The target is a dehydrogenase from Marichromatium, or possibly one domain of it: MQVSSYPWADALPLVARPSVGALLALCEENFARLARLAPDLSQLEGRRLSPHASGVDLVLEVESQTRYMTLLRLTYLFPTGEGGVRSDPDARLRAYHDARQLEVLELEQSLWSMRNGYAPPTLAHKWRANLFLAKWLNYCLGQGHCFLAARPAVSGATSPGRRLPICP

The starting binder is a nanobody (VHH): QLQLVESGGGLVQPGGSLRLSCEASGFTLRSRDVGWYRQAPGKQRELVAYIDFRGSTTYADSVKGRFTISRDNAKNTVYLQMNSLRPEDTAIYYCAKLFSLGGRLYVDYWGKGTPVTVSS

This is the structural model for those sequences.
Amino acid sequence: MQVSSYPWADALPLVARPSVGALLALCEENFARLARLAPDLSQLEGRRLSPHASGVDLVLEVESQTRYMTLLRLTYLFPTGEGGVRSDPDARLRAYHDARQLEVLELEQSLWSMRNGYAPPTLAHKWRANLFLAKWLNYCLGQGHCFLAARPAVSGATSPGRRLPICP
Amino acid sequence: QLQLVESGGGLVQPGGSLRLSCEASGFTLRSRDVGWYRQAPGKQRELVAYIDFRGSTTYADSVKGRFTISRDNAKNTVYLQMNSLRPEDTAIYYCAKLFSLGGRLYVDYWGKGTPVTVSS
């Protein structure tokens, strides 16, 4: 078994030395990825589950909402047998709605100790976290994951046909 | 390395109090589902107290009014205050990081446990 622990490990090219401009662009792209995954993010509340036939489910938890931002957690859950799960990866994120930027506040992935020993965040650290998130979000979209608001809008007039899902 | 480490167990007389601590390393307990379980010799591990990601708490009937679960995000620690202890509270106490899904609790990580003995 290859020791790269994620199916998306080689999904995007690596950049050896990111710039501030590249990081800002990546954060904007990640906001757009999240918006595809959760089109009505600002209207979501609570803990939401996106199940997958493989048994690896995606969970989105909304910690808080303001008109300016959503504070959320995104987690993959793996079953581990007799009533157990394992969360990996797990990211705590802040989405800035007006700026259309996604900030990684916390990222926990794999049980590798060196990730836990990082010094205060640097440009390279932020780049690595946001690149991982970009790959992970793209993988989730490719797996068909999505989070919709509780119900489709109920038309006050007739509903002339089924509305197409916002997510694929 | 991700782990949960319990402390604060020991020997106490009936009617006494203990405060158990569960400190996480390698991940945060902020906005997580966390529970305290206990296992007496020869018995199955049972849920004692639970605090969800929003801070809402739930207790086993056998400990309601005597035990209090709480979280200190600054110390990355979850506590179990145990008051009015009884001999039947004697057990190894385990902290667990959980997920509450569909009305069920799933265990992500177990702590190593801290023994509590309540006897004269």
């Amino acid at each position: 078994m290859q020791v790269s622990s994620y199916p998306w490990a080689d999904a995007l090219p690596l950049v050896a030395r990111p710039s501030v401009g590249a990081l800002l662009a990546l954060c904007e792209e990640n906001f757009a990825r999240l918006a595809r995954l959760a089109p009505d993010l600002s209207q979501l509340e609570g803990r939401r589950l996106s199940p997958h036939a493989s048994g690896v489910d995606l969970v989105l938890e909304v910690e808080s909402q303001t008109r300016y931002m959503t504070l959320l957690r995104l987690t993959y859950l793996f079953p581990t047998g007799e009533g157990g799960v394992r969360s990996d990866p797990d990211a705590r994120l802040r989405a800035y709605h007006d700026a259309r930027q996604l900030e990684v506040l916390e990222l926990e992935q794999s049980l590798w100790s060196m990730r836990n020993g990082y010094a205060p965040p640097t440009l390279a650290h932020k780049w690595r976290a946001n690149l991982f998130l970009a790959k992970w979000l793209n993988y989730c979209l490719g797996q068909g994951h999505c989070f919709l608001a509780a119900r489709p809008a109920v038309s006050g007039a007739t509903s002339p046909g089924r509305r197409l899902p916002i997510c694929p | 390395q991700l782990q949960l480490v319990e402390s604060g167990g020991g020997l106490v007389q009936p009617g006494g109090s203990l405060r158990l601590s569960c400190e996480a390393s390698g991940f945060t307990l902020r906005s997580r589902d966390v529970g305290w379980y206990r296992q007496a010799p020869g018995k199955q591990r049972e849920l004692v107290a639970y605090i969800d990601f929003r801070g809402s708490t739930t207790y086993a009937d056998s400990v309601k009014g005597r035990f209090t679960i709480s979280r200190d995000n600054a110390k990355n620690t979850v506590y179990l205050q145990m008051n009015s202890l009884r001999p039947e509270d004697t057990a190894i106490y385990y902290c667990a990081k959980l997920f509450s899904l569909g009305g069920r609790l799933y265990v992500d990580y177990w702590g190593k446990g801290t023994p509590v003995t309540v006897s004269s």

The site lies mostly on the target's strands. It mixes basic residues (R47, R73, R86, R92) and acidic ones (E61, E63, D90, E106, E108) with hydrophobic L49, L77 and V85. All three of the nanobody's CDR loops reach it. Numbering is sequential along each chain and follows no antibody scheme.

Every structure here, and every verdict on binding, is computed rather than measured. Each design is built from the best design so far and compared with it.

## Design 1: F27H and Y109D

The binder's F27, in CDR1, only grazes target E108, while its Y109, in CDR3, rests against target R86. Is the F27H, Y109D variant worth synthesizing for tighter binding?

Prediction: No, it probably binds far worse. No reliable binding pose emerges. Lost aromatic packing may be responsible, but the two mutations cannot be judged separately. The starting design stays.

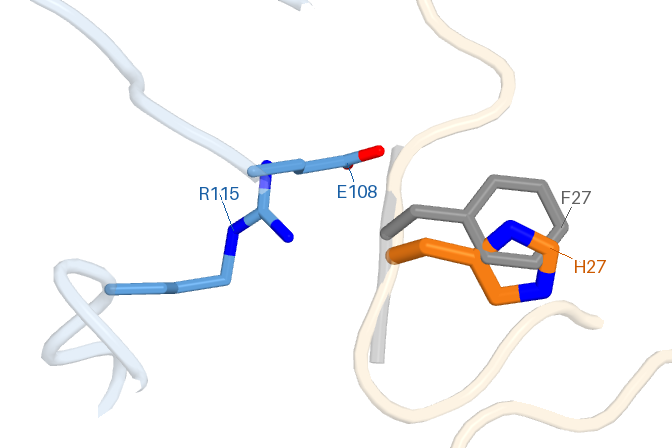
F27H near target E108 and R115, with the old side chain gray, the new one orange and target residues blue. Here and below, any dashes link polar atoms that lie close in one sampled model; the text goes by what most predictions agree on, which may be fewer bonds.

## Design 2: F53R

In CDR2, F53 lies against target G46, R47 and E61. How would you rate F53R for binding?

Prediction: Neutral, most likely. Arginine forms a salt bridge with E61 but sits near positive R47, and binder T28 and S31 lose hydrogen bonds to target E106 and E63. Gains and losses plausibly cancel, and F53 stays.

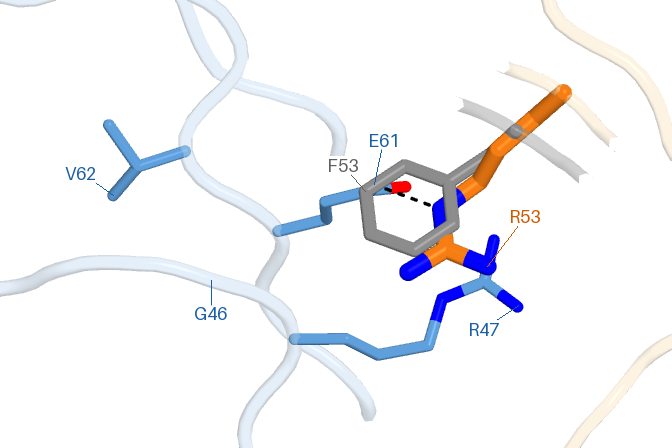
F53R with target G46, R47, E61 and V62.

## Design 3: R32N

R32, in CDR1, forms salt bridges with target D90 and E108 and leans on target R73 despite their like charges. Does R32N make the binder stickier?

Prediction: No, far less sticky. The nanobody has no convincing placement, probably because short, neutral asparagine cannot replace those salt bridges. R32 stays.

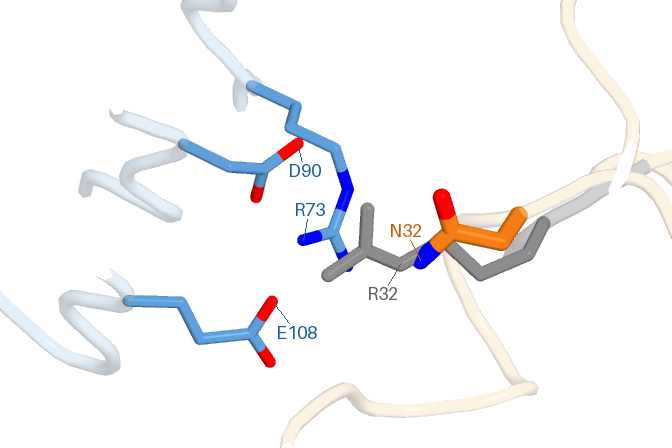
R32N laid onto the earlier design's pose, with target R73, D90 and E108.

## Design 4: R30K and D33S

In CDR1, R30 pairs with target E106, packs against positive R92 and hydrogen-bonds through its backbone to R73. Binder D33 forms a salt bridge with target R47. Is R30K with D33S worth making?

Prediction: No, it probably binds far worse. The pose becomes uncertain. Lysine keeps the charge but changes the geometry, while serine removes a charge, so either could be at fault. Neither is kept.

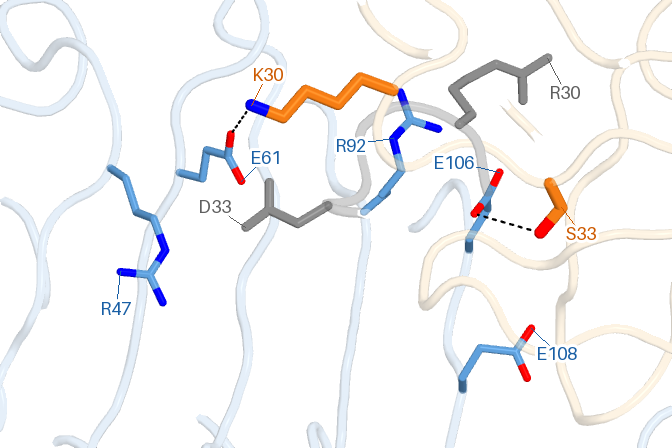
R30K and D33S with target R47, E61, R92, E106 and E108.

## Design 5: S100E

S100, in CDR3, hydrogen-bonds through its backbone to target R47. How would you rate S100E?

Prediction: Neutral, most likely. The bond persists, and glutamate adds no salt bridge. A backbone contact presumably depends little on the side chain. S100 stays.

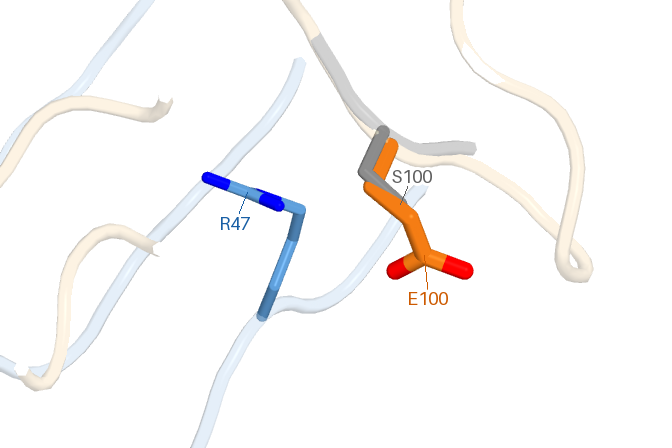
S100E with target R47.

## Design 6: R32W

Binder R32 lies against target R73 while pairing with D90 and E108. Does R32W make the binder stickier?

Prediction: No, far less sticky. No dependable complex forms in the model, suggesting that bulk cannot stand in for positive charge. The mutation is dropped.

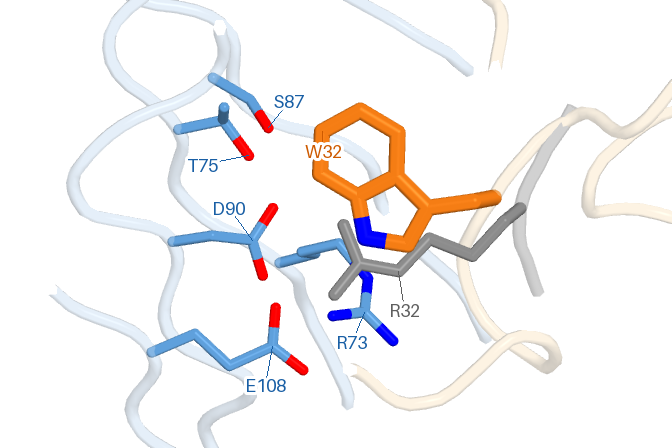
R32W laid onto the earlier design's pose, with target R73, T75, S87, D90 and E108.

## Design 7: D108N

D108, in CDR3, touches target V85, makes a salt bridge and a backbone hydrogen bond to R86, and hydrogen-bonds to S87's side chain and backbone. Is D108N worth synthesizing?

Prediction: No, it probably binds far worse. The binder cannot be placed reliably. Asparagine is nearly the same size, which points to the carboxylate's charge and hydrogen bonding as what matters. D108 stays.

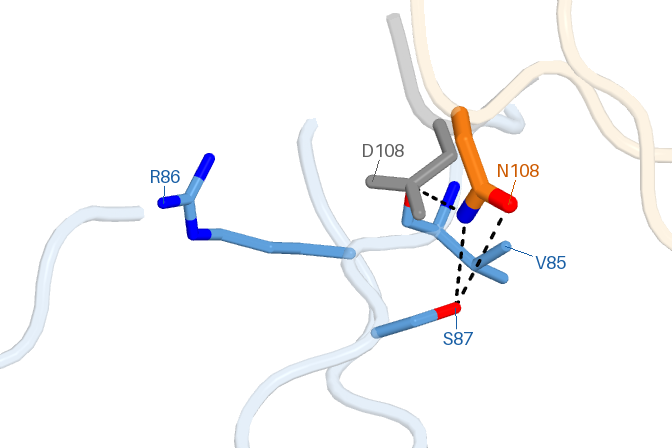
D108N with target V85, R86 and S87.

## Design 8: S31W and F53Q

S31, in CDR1, touches and hydrogen-bonds to target E63, while binder F53 covers target G46, R47 and E61. How would you rate S31W with F53Q?

Prediction: Very harmful, most likely. No clear pose remains. Tryptophan may crowd a small space, or glutamine may pack poorly; the pair does not reveal which. Both are discarded.

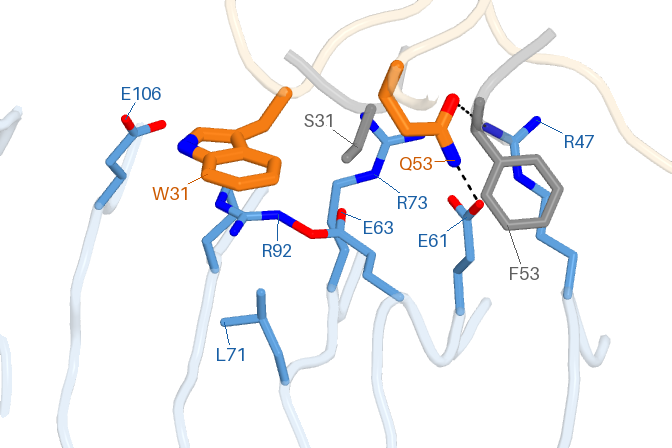
S31W and F53Q with target R47, E61, E63, L71, R73, R92 and E106.

## Design 9: R32Y

Binder R32 supplies a positive charge to target D90 and E108, alongside R73. Does R32Y make the binder stickier?

Prediction: No, far less sticky. The placement is again unreliable. Tyrosine, tryptophan and asparagine can all donate hydrogen bonds, so their missing charge is the likeliest shared problem. R32 remains.

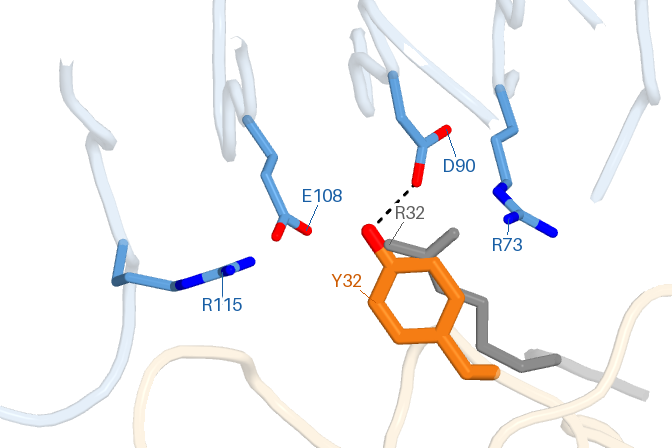
R32Y with target R73, D90, E108 and R115.

## Design 10: Y109N

Binder Y109 rests on target R86. Is Y109N worth making for tighter binding?

Prediction: No, it probably binds worse. Asparagine makes no lasting contact, and binder D108 loses its salt bridge and backbone hydrogen bond to R86, although binder L101 now touches target L49. The tyrosine ring may hold R86 in position for D108. Y109 stays.

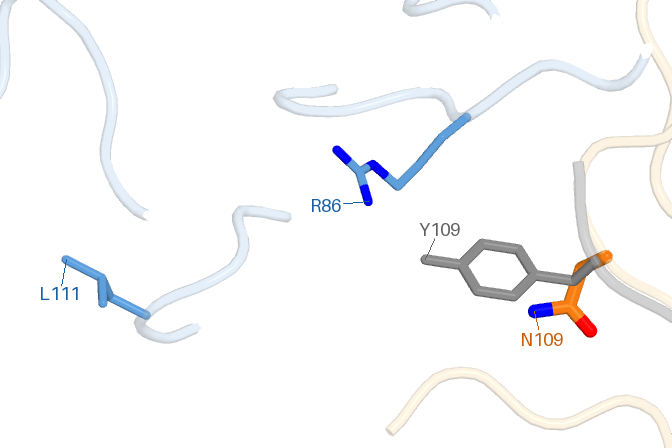
Y109N with target R86 and L111.

## Design 11: V107Y

V107, in CDR3, shares a backbone-to-backbone hydrogen bond with target V85. How would you rate V107Y?

Prediction: Beneficial, most likely. Tyrosine keeps that bond and adds one to the backbone of target G83. Since these are main-chain contacts, the ring may help indirectly by settling CDR3 against the target's loop. This becomes the best design so far.

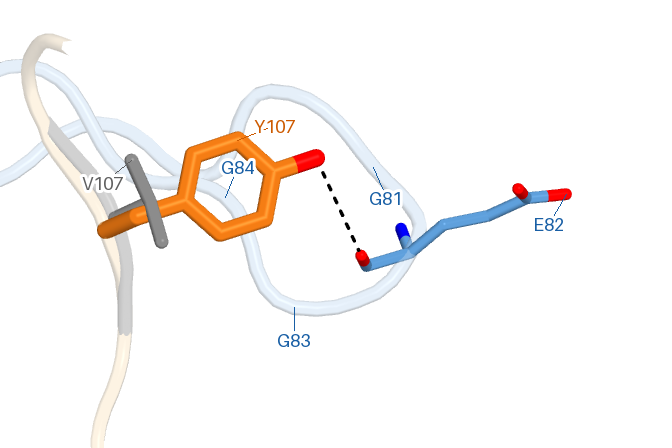
V107Y with target G81, E82, G83 and G84.

## Design 12: L101I

In the best design so far, CDR3's L101 lies against target R47. Does L101I make the binder stickier?

Prediction: Yes, stickier. Isoleucine packs against target L49 instead, plausibly a better partner for a hydrophobic side chain than charged arginine. L101I is carried forward with V107Y.

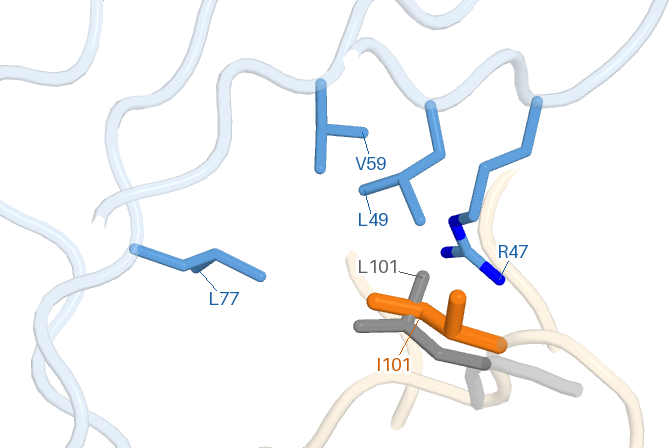
L101I with target R47, L49, V59 and L77.

## Design 13: F53Y and Y106N

Binder F53 contacts target G46, R47 and E61, and CDR3's Y106 lies over target G83 and V85. Is F53Y with Y106N worth synthesizing?

Prediction: No, it probably binds far worse. Y53 keeps the packing and adds a hydrogen bond to R47's backbone, while N106 touches only V85. Placing a small polar residue on valine may be the cost, but neither mutation is tested alone. Neither is kept.

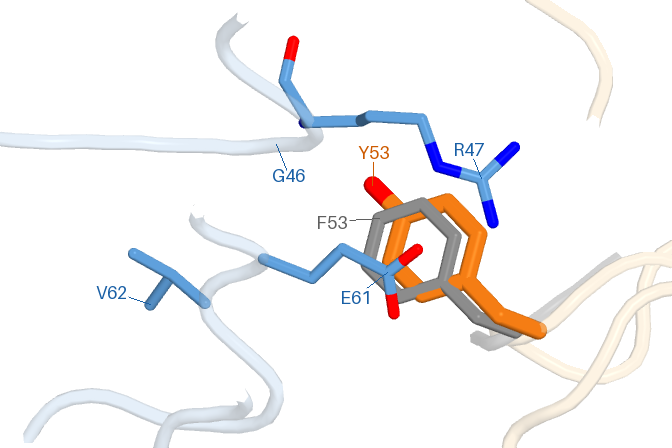
F53Y with target G46, R47, E61 and V62.

## Design 14: R54L and Y106L

R54, in CDR2, just brushes target G46 and V62, while binder Y106 covers target G83 and V85. How would you rate R54L with Y106L?

Prediction: Beneficial, most likely. L54 packs against target E63 and L106 against V85, though binder G26 loses a backbone hydrogen bond to target R115. Both leucine and asparagine at 106 give up G83, but leucine may suit hydrophobic V85 better. The gain could come from either mutation, and both join the best design so far.

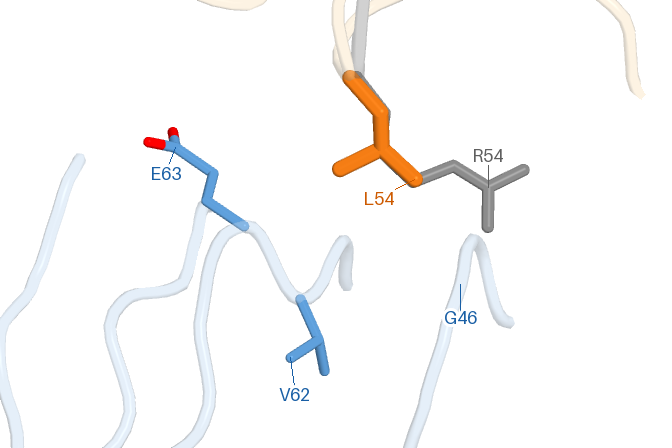
R54L with target G46, V62 and E63.

## Design 15: F99H

F99, in CDR3, nestles against target T75, L77, V85 and S87. Does F99H make the binder stickier?

Prediction: No, about equally sticky. Histidine retains only L77 and V85. Binder G26 and T28 regain hydrogen bonds to target R115 and E106, while binder D33 approaches like-charged target E61. These shifts may offset one another. F99 stays.

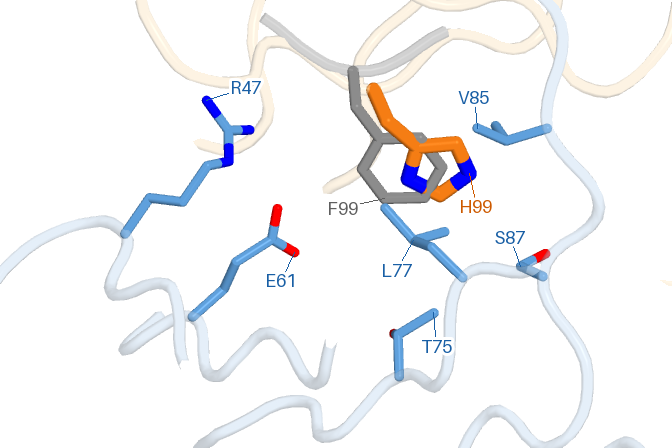
F99H with target R47, E61, T75, L77, V85 and S87.

## Design 16: D108W

Binder D108 holds target R86 and S87 through a salt bridge and hydrogen bonds. Is D108W worth making?

Prediction: No, it probably binds far worse. Tryptophan touches target V85, R86 and S87 without those bonds. Binder K97 loses its hydrogen bond to S87, and binder F99 trades target V85 and S87 for R47 and V59. Packing apparently cannot replace the polar network, and D108 stays.

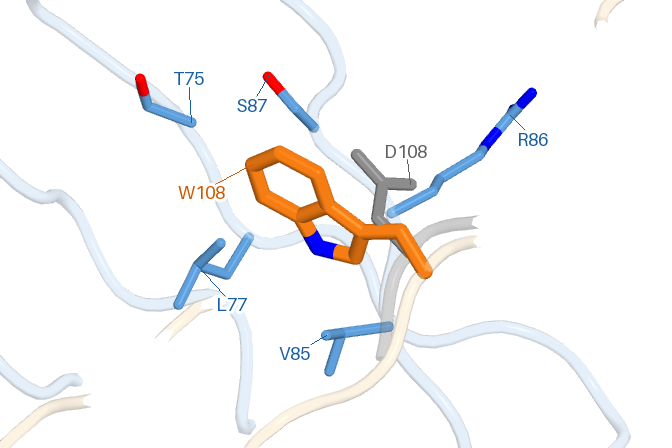
D108W with target T75, L77, V85, R86 and S87.

## Design 17: D108L

Binder D108 pairs with target R86 and hydrogen-bonds to S87. How would you rate D108L?

Prediction: Very harmful, most likely. Leucine merely rests on target V85 and S87, and binder K97 and F99 change contacts as they do with tryptophan. Losing the carboxylate is the likely common cause for all three replacements. The mutation is dropped.

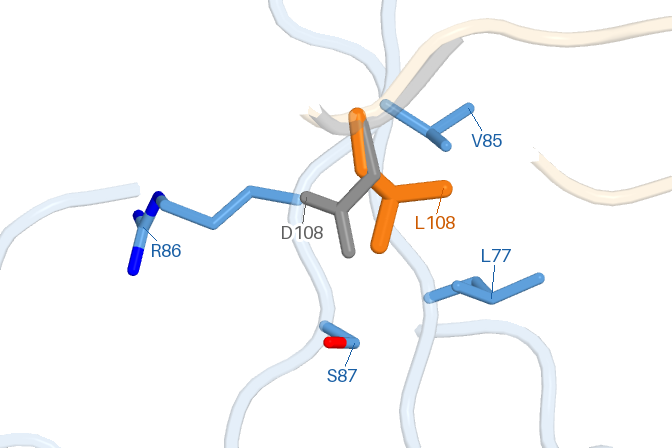
D108L with target L77, V85, R86 and S87.

## What the target wants

The best design overall is Design 14, which carries R54L, L101I, Y106L and V107Y. It has a confidently modelled interface and is predicted to bind far better than the start.

Its sequence is: QLQLVESGGGLVQPGGSLRLSCEASGFTLRSRDVGWYRQAPGKQRELVAYIDFLGSTTYADSVKGRFTISRDNAKNTVYLQMNSLRPEDTAIYYCAKLFSIGGRLLYDYWGKGTPVTVSS

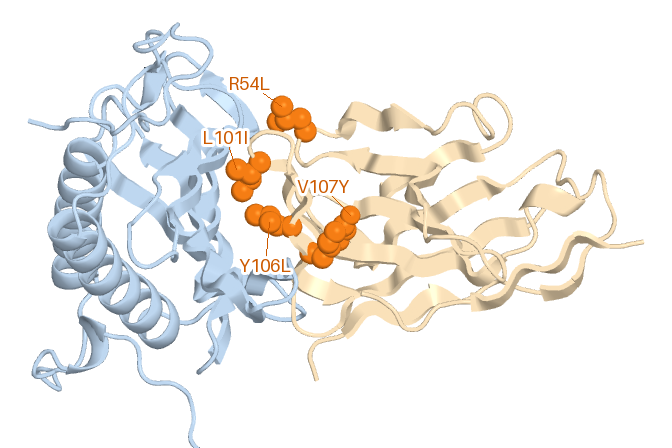
The final complex, with the target pale blue, the binder pale orange and side chains that differ from the start as orange spheres.

The predictions favor two charged anchors on the binder: arginine at 32, facing target D90 and E108, and aspartate at 108, facing target R86 and S87, with an aromatic neighbor at 109 against R86. They also favor keeping binder R30, S31 and D33 opposite target E106, E63 and R47, although these are changed only in double mutants.

Around the anchors, the favored binder has isoleucine at 101 against target L49, tyrosine at 107 with its backbone paired to target V85, and leucines at 54 and 106, judged together, against target E63 and V85. Binder positions 53, 99 and 100 tolerate arginine, histidine and glutamate respectively, without predicted gain.

Above all, the predictions argue against swapping either anchor for a neutral residue, however similar in size or generous in surface. They also discourage small polar replacements at binder position 109 and, less certainly, at 106.